Biochemist: A tyrosine stands out at this site, on a loop just past a glycine. It belongs to our target, the 16S rRNA (guanine(966)-N(2))-methyltransferase RsmD from Sphingobacteriaceae.

The target sequence is: MRIIGGRIKGVKLSPPTNLPVRPTTDLAKEALFNILENRLVWSETDALDLFSGTGNISIELASRGVKSLLSVDIHGKCCTYIDTQKSKYQLEQMKILKADVLKFITGCKQSFDFIFADPPYDLPQLPLLPNMLFEHKLLNPKGLFVLEHPTTRKVDQHVSFVEQRVYGYSSFSLFELS

The starting 68-residue minibinder is: SKELFIAIDEKFEKMAEEAEGNEEAYKKAAGDLLEKLKSEGRITEEQLKIHEESAKNIWEVVMERKKQ

The two are predicted to dock like this:
């Protein structure tokens, strides 16, 4: 996976191959960040990356200059890899937390301007993530939530749903409440 | 299959790059590929519709890339 923009543009990341992580394609990541570039001011954005995996999205957000970033994943090896990249590239606005994401959401006292989530495609609670984030007030006013999910899995039932962007097998669905 | 979905998207990206801004040439190439795959029984009508939407979105990504 490759960093597309920002301070460390062009860096190639070589995460361990034995991790339980679905790779996001370079094109899908490019598409996502084209959307985000039109909606966010990086230096004013407090961001949360849920189910961060090997940090493909987290490290890109940090490279683009988000104000702060919290990356959450249950897998210790994923968290260790992200932390190693943070140190190597001096991405000081990043914090990494090893946690069960669903438990993290219910206990979180922070709120964010941008939340990204790329859960396991078979997670039963995947369609409920918008409800959980809004119920526990993890989004600031005018905040944006983006959910990556299988294209055929329906996630549009919460009132905050804005649109779904289809990229073959995978989609990004946008959620916004204001 | 998932591998076929990914391979089709990679072909769309390549077609979009090679079209050099000619959207009609891209639409024809992408459409011809999907009709061929459907006629060979490799994708369903539902999958064809997903790929048609994906092809449109991929065109937009490639065109935005060229605006740098």
């Amino acid at each position: 996976m490759r960093i597309i923009g920002g301070r460390i543009k062009g860096v190639k990341l070589s995460p361990p191959t034995n991790l339980p992580v679905r790779p996001t394609t370079d094109l899908a990541k490019e598409a996502l960040f084209n959307i985000l570039e039109n909606r966010l001011v990086w230096s004013e954005t407090d961001a949360l990356d849920l189910f961060s995996g090997t940090g493909n999205i987290s490290i890109e957000l940090a490279s683009r200059g988000v104000k702060s970033l919290l990356s959450v994943d249950i897998h210790g090896k994923c968290c260790t890899y992200i932390d190693t990249q943070k140190s190597k590239y001096q991405l000081e606005q990043m914090k990494i937390l090893k946690a069960d994401v669903l438990k993290f959401i219910t206990g979180c006292k922070q709120s964010f301007d941008f939340i990204f989530a790329d859960p396991p495609y078979d997670l039963p609670q995947l369609p409920l993530l918008p409800n959980m984030l809004f119920e526990h007030k993890l989004l600031n006013p005018k905040g944006l939530f983006v959910l990556e999910h299988p294209t055929t899995r329906k996630v549009d039932q919460h009132v905050s749903f804005v649109e779904q962007r289809v990229y073959g097998y995978s989609s990004f669905s946008l959620f916004e409440l204001s | 299959s998932k591998e076929l979905f990914i391979a089709i998207d990679e072909k769309f990206e390549k077609m979009a790059e090679e079209a050099e801004g000619n959207e009609e040439a891209y639409k024809k190439a992408a459409g011809d590929l999907l009709e061929k795959l459907k006629s060979e029984g490799r994708i369903t009508e539902e999958q064809l519709k997903i790929h048609e939407e994906s092809a449109k979105n991929i065109w937009e990504v490639v065109m935005e890339r060229k605006k740098q």

How do they fit together?

Structural biologist: That tyrosine is the target's Tyr169, and the binder's first helix rests against its loop. The binder's third helix runs along the target strand from Arg165 to Tyr167 and reaches a target helix bearing Leu27, Glu30, Ala31 and Asn34. All structures and effects on binding here are a prediction model's presumably reasonable guesses, not measurements.

Biochemist: What does N57D do, in the binder's third helix?

Structural biologist: It is predicted to diminish binding sharply. Asn57 hydrogen-bonds to the backbone of target Val166 and lies against Tyr167. Aspartate keeps those contacts and adds a salt bridge to target Arg165, so the contacts alone don't explain the loss. Burying a charge beside the strand may cost more than the bridge returns.

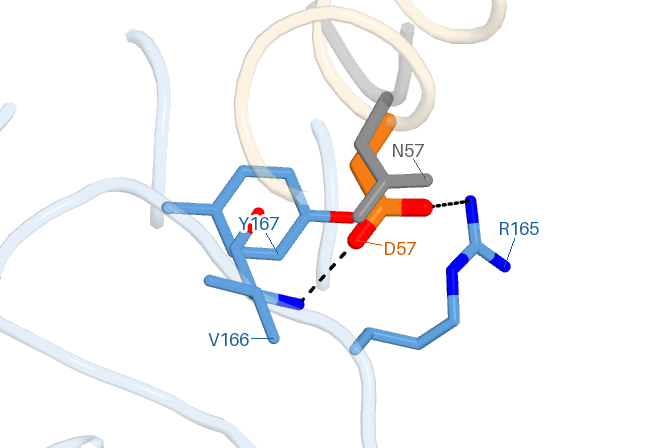
N57D with target Arg165, Val166 and Tyr167; in close-ups the old side chain is gray, the new one orange and target residues blue. Each close-up shows one of several predicted models, with close polar atoms joined by dashes; some don't hold up in repeat predictions, and the text doesn't count them.

Biochemist: And S54N/E60I/V61I/Q68V, toward the binder's C-terminus?

Structural biologist: That variant is expected to hurt badly, and it has no reliable docked position. In the start, Ser54 hydrogen-bonds to the backbone of target Gly168, Glu60 pairs with Arg165, and Val61 nestles against Leu27, Glu30 and Ala31. Gln68 makes no lasting contact. The lost charge or the added bulk could be responsible, but the replacements can't be judged separately.

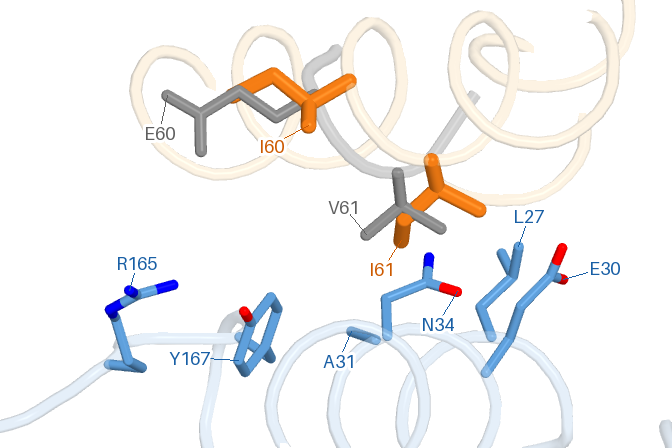
V61I and E60I with target Leu27, Glu30, Ala31, Asn34, Arg165 and Tyr167.

Biochemist: What about N57S?

Structural biologist: A large drop in binding is predicted. Serine still bonds to the target's Val166 backbone and touches Tyr167, but in the binder's first helix Lys2 loses target Tyr169 and Glu13 loses Leu27. The shorter side chain may shift how the binder sits. Taken with the aspartate result, this suggests that both the length and the neutral amide of asparagine matter.

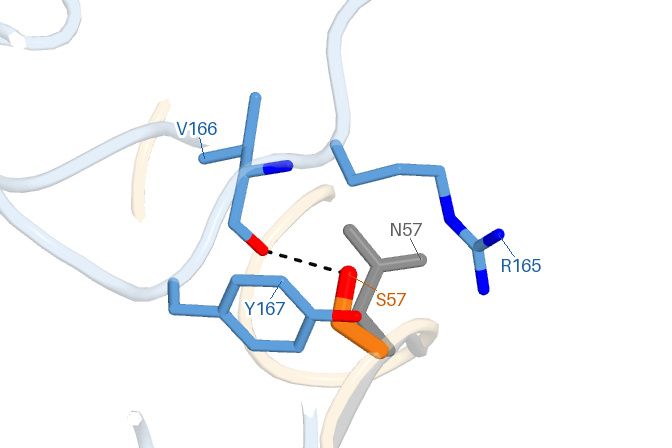
N57S with target Arg165, Val166 and Tyr167.

Biochemist: How does K2I/E53L/S54H/E64G fare?

Structural biologist: It is expected to hurt greatly, and where it docks is uncertain. The original Lys2, Glu53, Ser54 and Glu64 lie against target Tyr169, Val166, Tyr167 and Asn34, respectively. Histidine may be too large for the serine's place, and glycine tends to loosen a helix, but neither is tested alone.

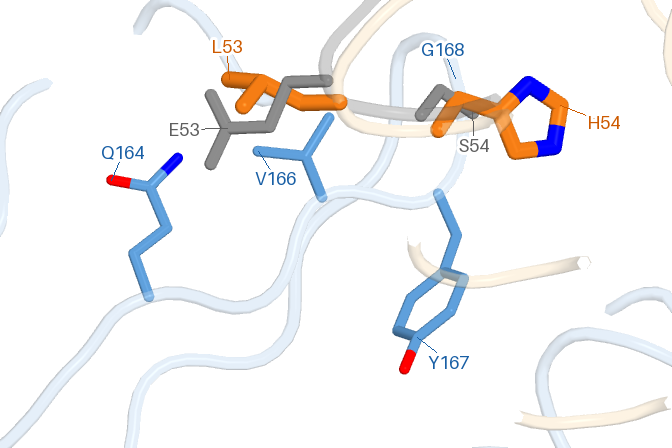
S54H and E53L with target Gln164, Val166, Tyr167 and Gly168.

Biochemist: And I50L, in the third helix?

Structural biologist: The model predicts that it diminishes binding severely. Ile50 fits against the target's Thr151 and Gly168, whereas leucine reaches just Thr151. Binder Asp9 gains a hydrogen bond to the Gly168 backbone, apparently without making up the loss. Isoleucine branches closer to its backbone, which may suit the surface left open by a glycine.

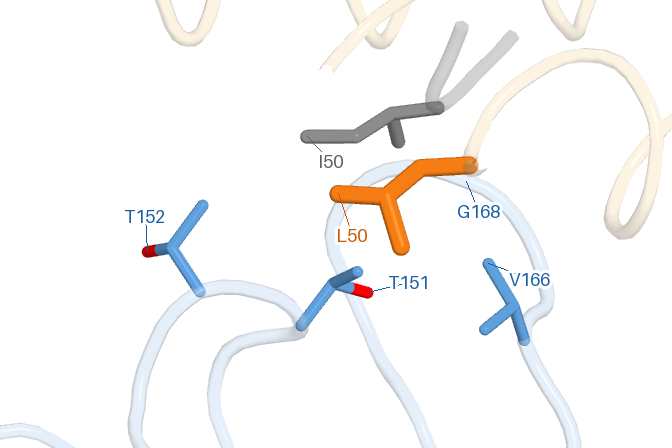
I50L with target Thr151, Thr152, Val166 and Gly168.

Biochemist: What happens with K2E/F5Y/D9N/N57D?

Structural biologist: Together they are expected to hurt, so the start remains the running best. Glu2 forms a salt bridge with target Arg22 while staying on Tyr169, Tyr5 keeps phenylalanine's contacts with Gly168 and Tyr169, and Asn9 bonds to the Tyr167 backbone. Asp57 again pairs with Arg165. Binder Glu13 leaves target Leu27 and sits near the similarly charged Glu30. The loss is smaller than with N57D alone, so something among the other replacements seems to compensate.

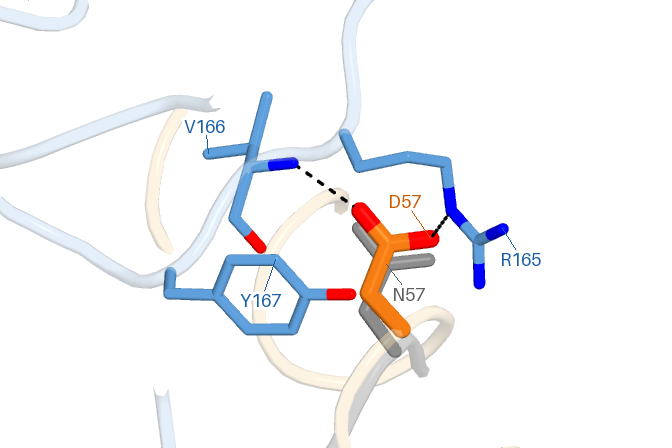
N57D with target Arg165, Val166 and Tyr167.

Biochemist: And I50A/E53Q/V61M/R65F, all in the third helix?

Structural biologist: They are predicted to diminish binding heavily, with no trustworthy arrangement of the complex. Alanine removes most of the side chain that meets target Thr151 and Gly168, and glutamine removes a charge beside Val166. Methionine needs more room than valine near Leu27 and Ala31, while phenylalanine cannot keep Arg65's salt bridge to target Glu30. Any of these could contribute.

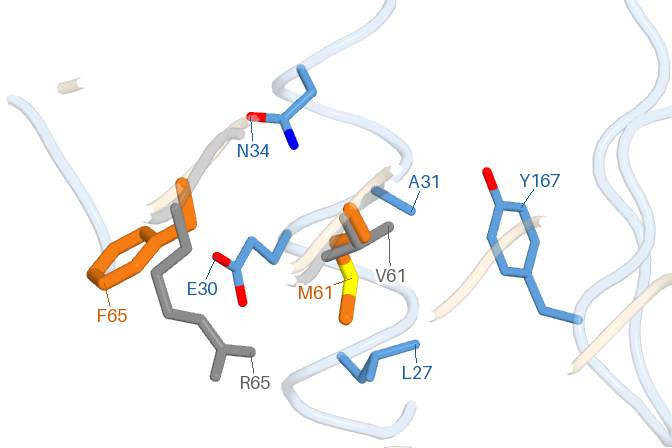
V61M and R65F, laid onto the earlier design's pose, with target Leu27, Glu30, Ala31, Asn34 and Tyr167.

Biochemist: What does E13V do in the first helix?

Structural biologist: It is expected to hurt. Both glutamate and valine touch target Leu27, so the contacts offer no explanation. A hydrophobic partner for leucine sounds attractive, but valine is less comfortable in a helix, which might outweigh that.

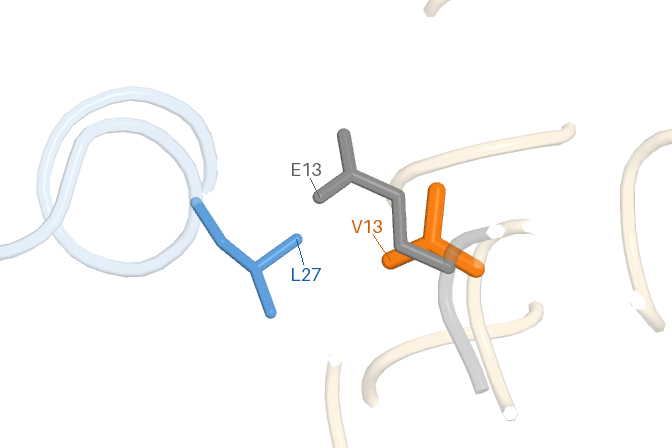
E13V with target Leu27.

Biochemist: And D9N by itself, one turn away?

Structural biologist: This replacement is predicted to boost binding, and it becomes the running best. Asp9 only grazes the target's Tyr167, Gly168 and Tyr169, while Asn9 hydrogen-bonds to the Tyr167 backbone. The likely advantage is that an amide can donate a hydrogen bond to a backbone carbonyl, which a charged aspartate cannot.

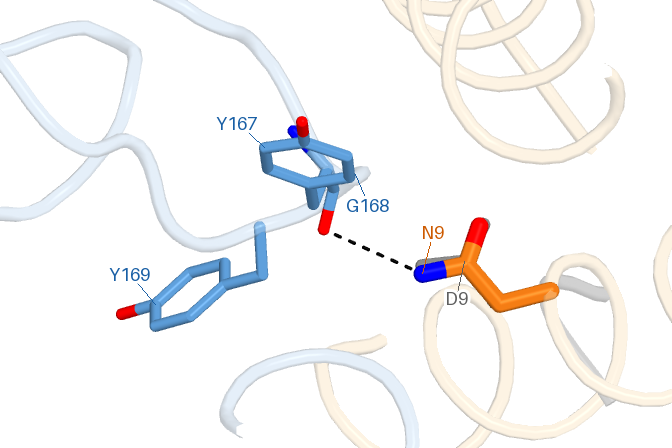
D9N with target Tyr167, Gly168 and Tyr169.

Biochemist: What if F5Y is added to that?

Structural biologist: It is expected to help, so Tyr5 joins Asn9 in the running best. Either ring lies against target Gly168 and Tyr169, and no new contact accounts for the gain. Perhaps the hydroxyl suits a partly exposed edge while the ring preserves the packing.

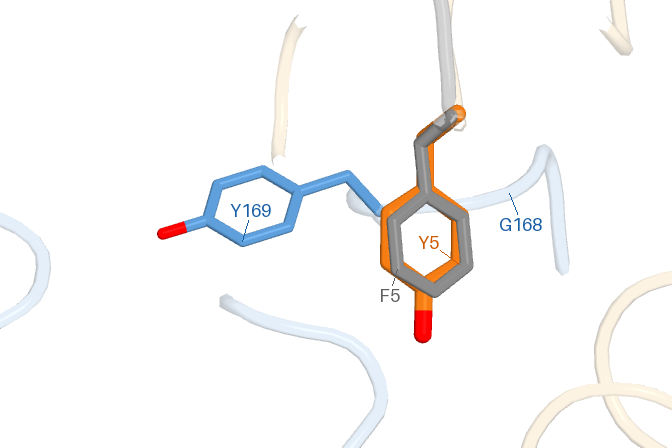
F5Y with target Gly168 and Tyr169.

Biochemist: How about K2R/I6D/E23L/E64Y?

Structural biologist: A boost in binding is predicted, and all four are carried forward. Like lysine, Arg2 touches target Tyr169, but it also hydrogen-bonds to the Pro23 backbone and lies against Arg22, despite their shared positive charge. Asp6 just brushes target Thr25, where isoleucine had no lasting contact. Binder position 23, in the second helix, stays off the interface, and Tyr64 meets target Asn34 as glutamate did. Arginine's reach is a plausible explanation, but its contribution isn't isolated.

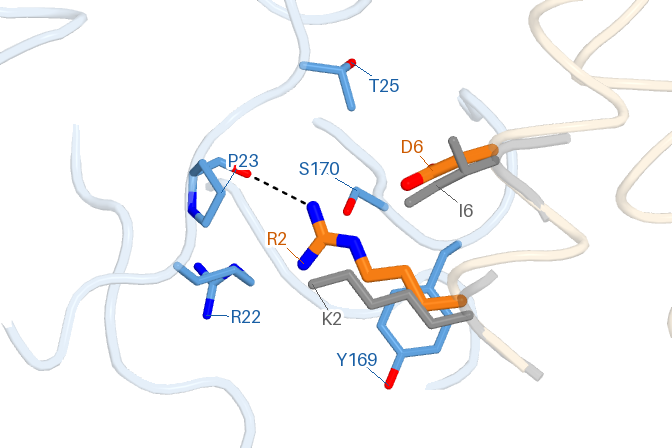
K2R and I6D with target Arg22, Pro23, Thr25, Tyr169 and Ser170.

Biochemist: What does Y5M do to this running best?

Structural biologist: It is expected to hurt considerably. Methionine holds on to the target's Tyr169 but lets go of Gly168. A flat ring can lie close over a glycine's backbone, and a flexible chain probably covers it less well.

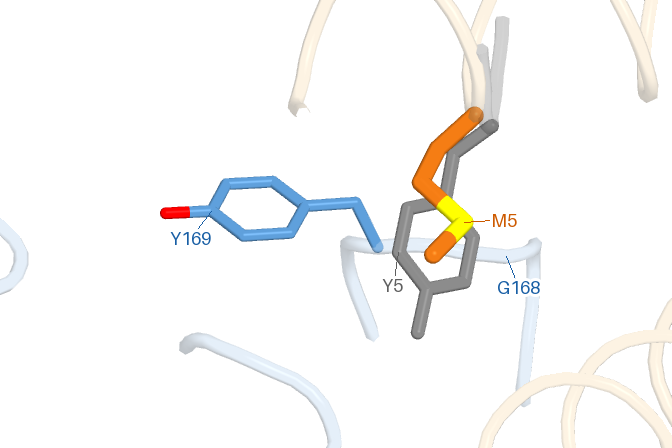
Y5M with target Gly168 and Tyr169.

Biochemist: And S54V, back in the third helix?

Structural biologist: Binding is predicted to diminish steeply. Valine touches target Val166, Tyr167 and Gly168, but it has no hydroxyl for serine's hydrogen bond to the Gly168 backbone. Binder Ile50 also loses Gly168. This spot seems to need a small polar group, which would fit the earlier variants carrying asparagine or histidine here, although those had other changes too.

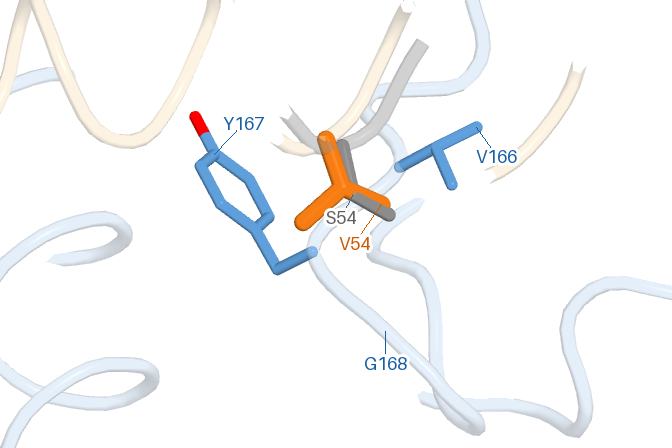
S54V with target Val166, Tyr167 and Gly168.

Biochemist: What about Y5L?

Structural biologist: Leucine is expected to hurt a great deal. Like methionine, it keeps target Tyr169 and loses Gly168, and now binder Arg2 also slips away from Arg22 and Tyr169. Both aromatic side chains span the glycine and the tyrosine while neither aliphatic one does, so the ring's shape appears to matter beyond hydrophobicity.

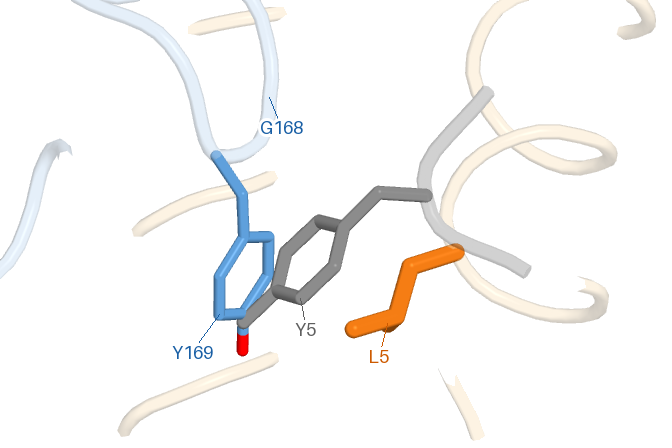
Y5L with target Gly168 and Tyr169.

Biochemist: And T44N, in a binder loop?

Structural biologist: Predicted binding is essentially unchanged, and the running best keeps Thr44. Neither side chain has a stable contact with the target, so this polar swap presumably has little to affect.

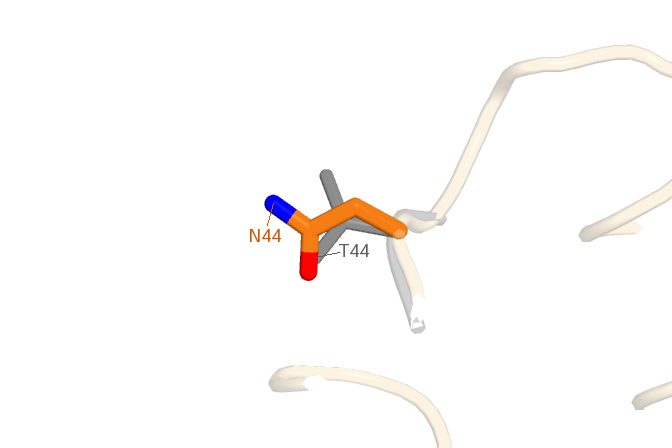
T44N, with no target residue close enough to be drawn.

Biochemist: What does N9H do?

Structural biologist: It is predicted to diminish binding substantially. Histidine gives up the hydrogen bond to the target's Tyr167 backbone and rests on Leu27 instead. Binder Ile50 loses Thr151 and Gly168, and Ser54 trades Tyr167 for Val166. Binder Tyr5 and Glu13 pick up target Thr152 and Leu27, but the larger ring seems to unsettle the fit around the loop.

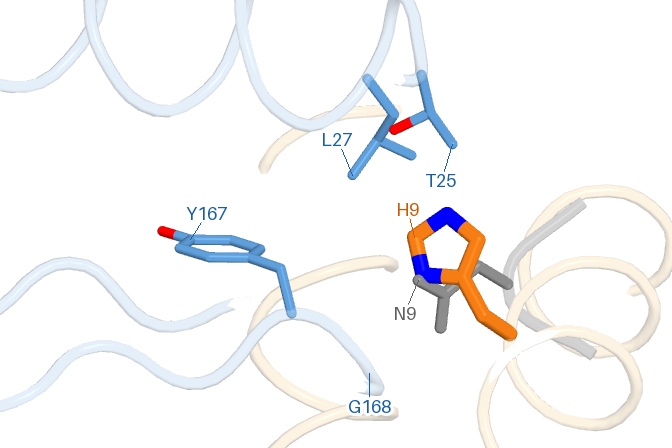
N9H with target Thr25, Leu27, Tyr167 and Gly168.

Biochemist: Which design comes out best overall?

Structural biologist: The one carrying K2R/F5Y/I6D/D9N/E23L/E64Y. It is predicted to bind far better than the start, and its interface is modelled with confidence.

Its sequence is: SRELYDAINEKFEKMAEEAEGNLEAYKKAAGDLLEKLKSEGRITEEQLKIHEESAKNIWEVVMYRKKQ

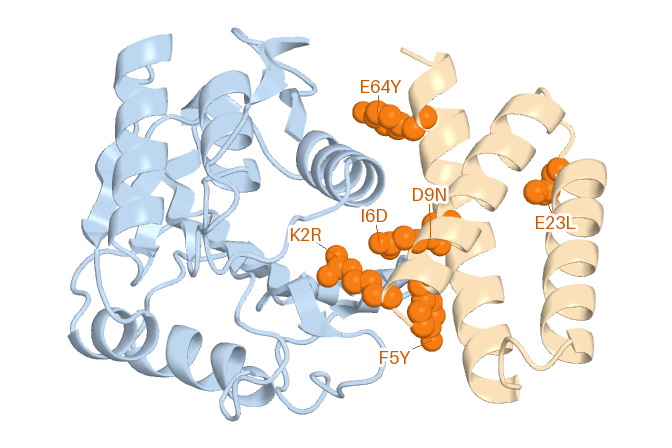
The whole final complex, with the target pale blue, the binder pale orange and side chains that differ from the start as orange spheres.

Biochemist: So what does this target want from a binder?

Structural biologist: The predictions favor a close fit around its stretch from Val166 to Tyr169, with neutral polar side chains bonding to the backbone. On the binder, that means Asn9 for Tyr167, Ser54 for Gly168 and Asn57 for Val166. They also favor an aromatic ring at binder position 5, preferably tyrosine, over target Gly168 and Tyr169, and isoleucine at position 50 against Thr151 and Gly168.

The best design also keeps Ile58 and Val61 against the target's Leu27 helix, and salt bridges from Glu60 to target Arg165 and from Arg65 to target Glu30. It adds Arg2, which reaches the target's Pro23 backbone. None of these is tested alone, so their individual worth is less certain.

On the binder, the predictions argue against aliphatic chains at position 5, aspartate or histidine at 9, valine at 13 or 54, leucine at 50, and aspartate or serine at 57. Here an extra salt bridge or hydrophobic contact is no assurance of better predicted binding, especially if it costs a hydrogen bond to the target's backbone.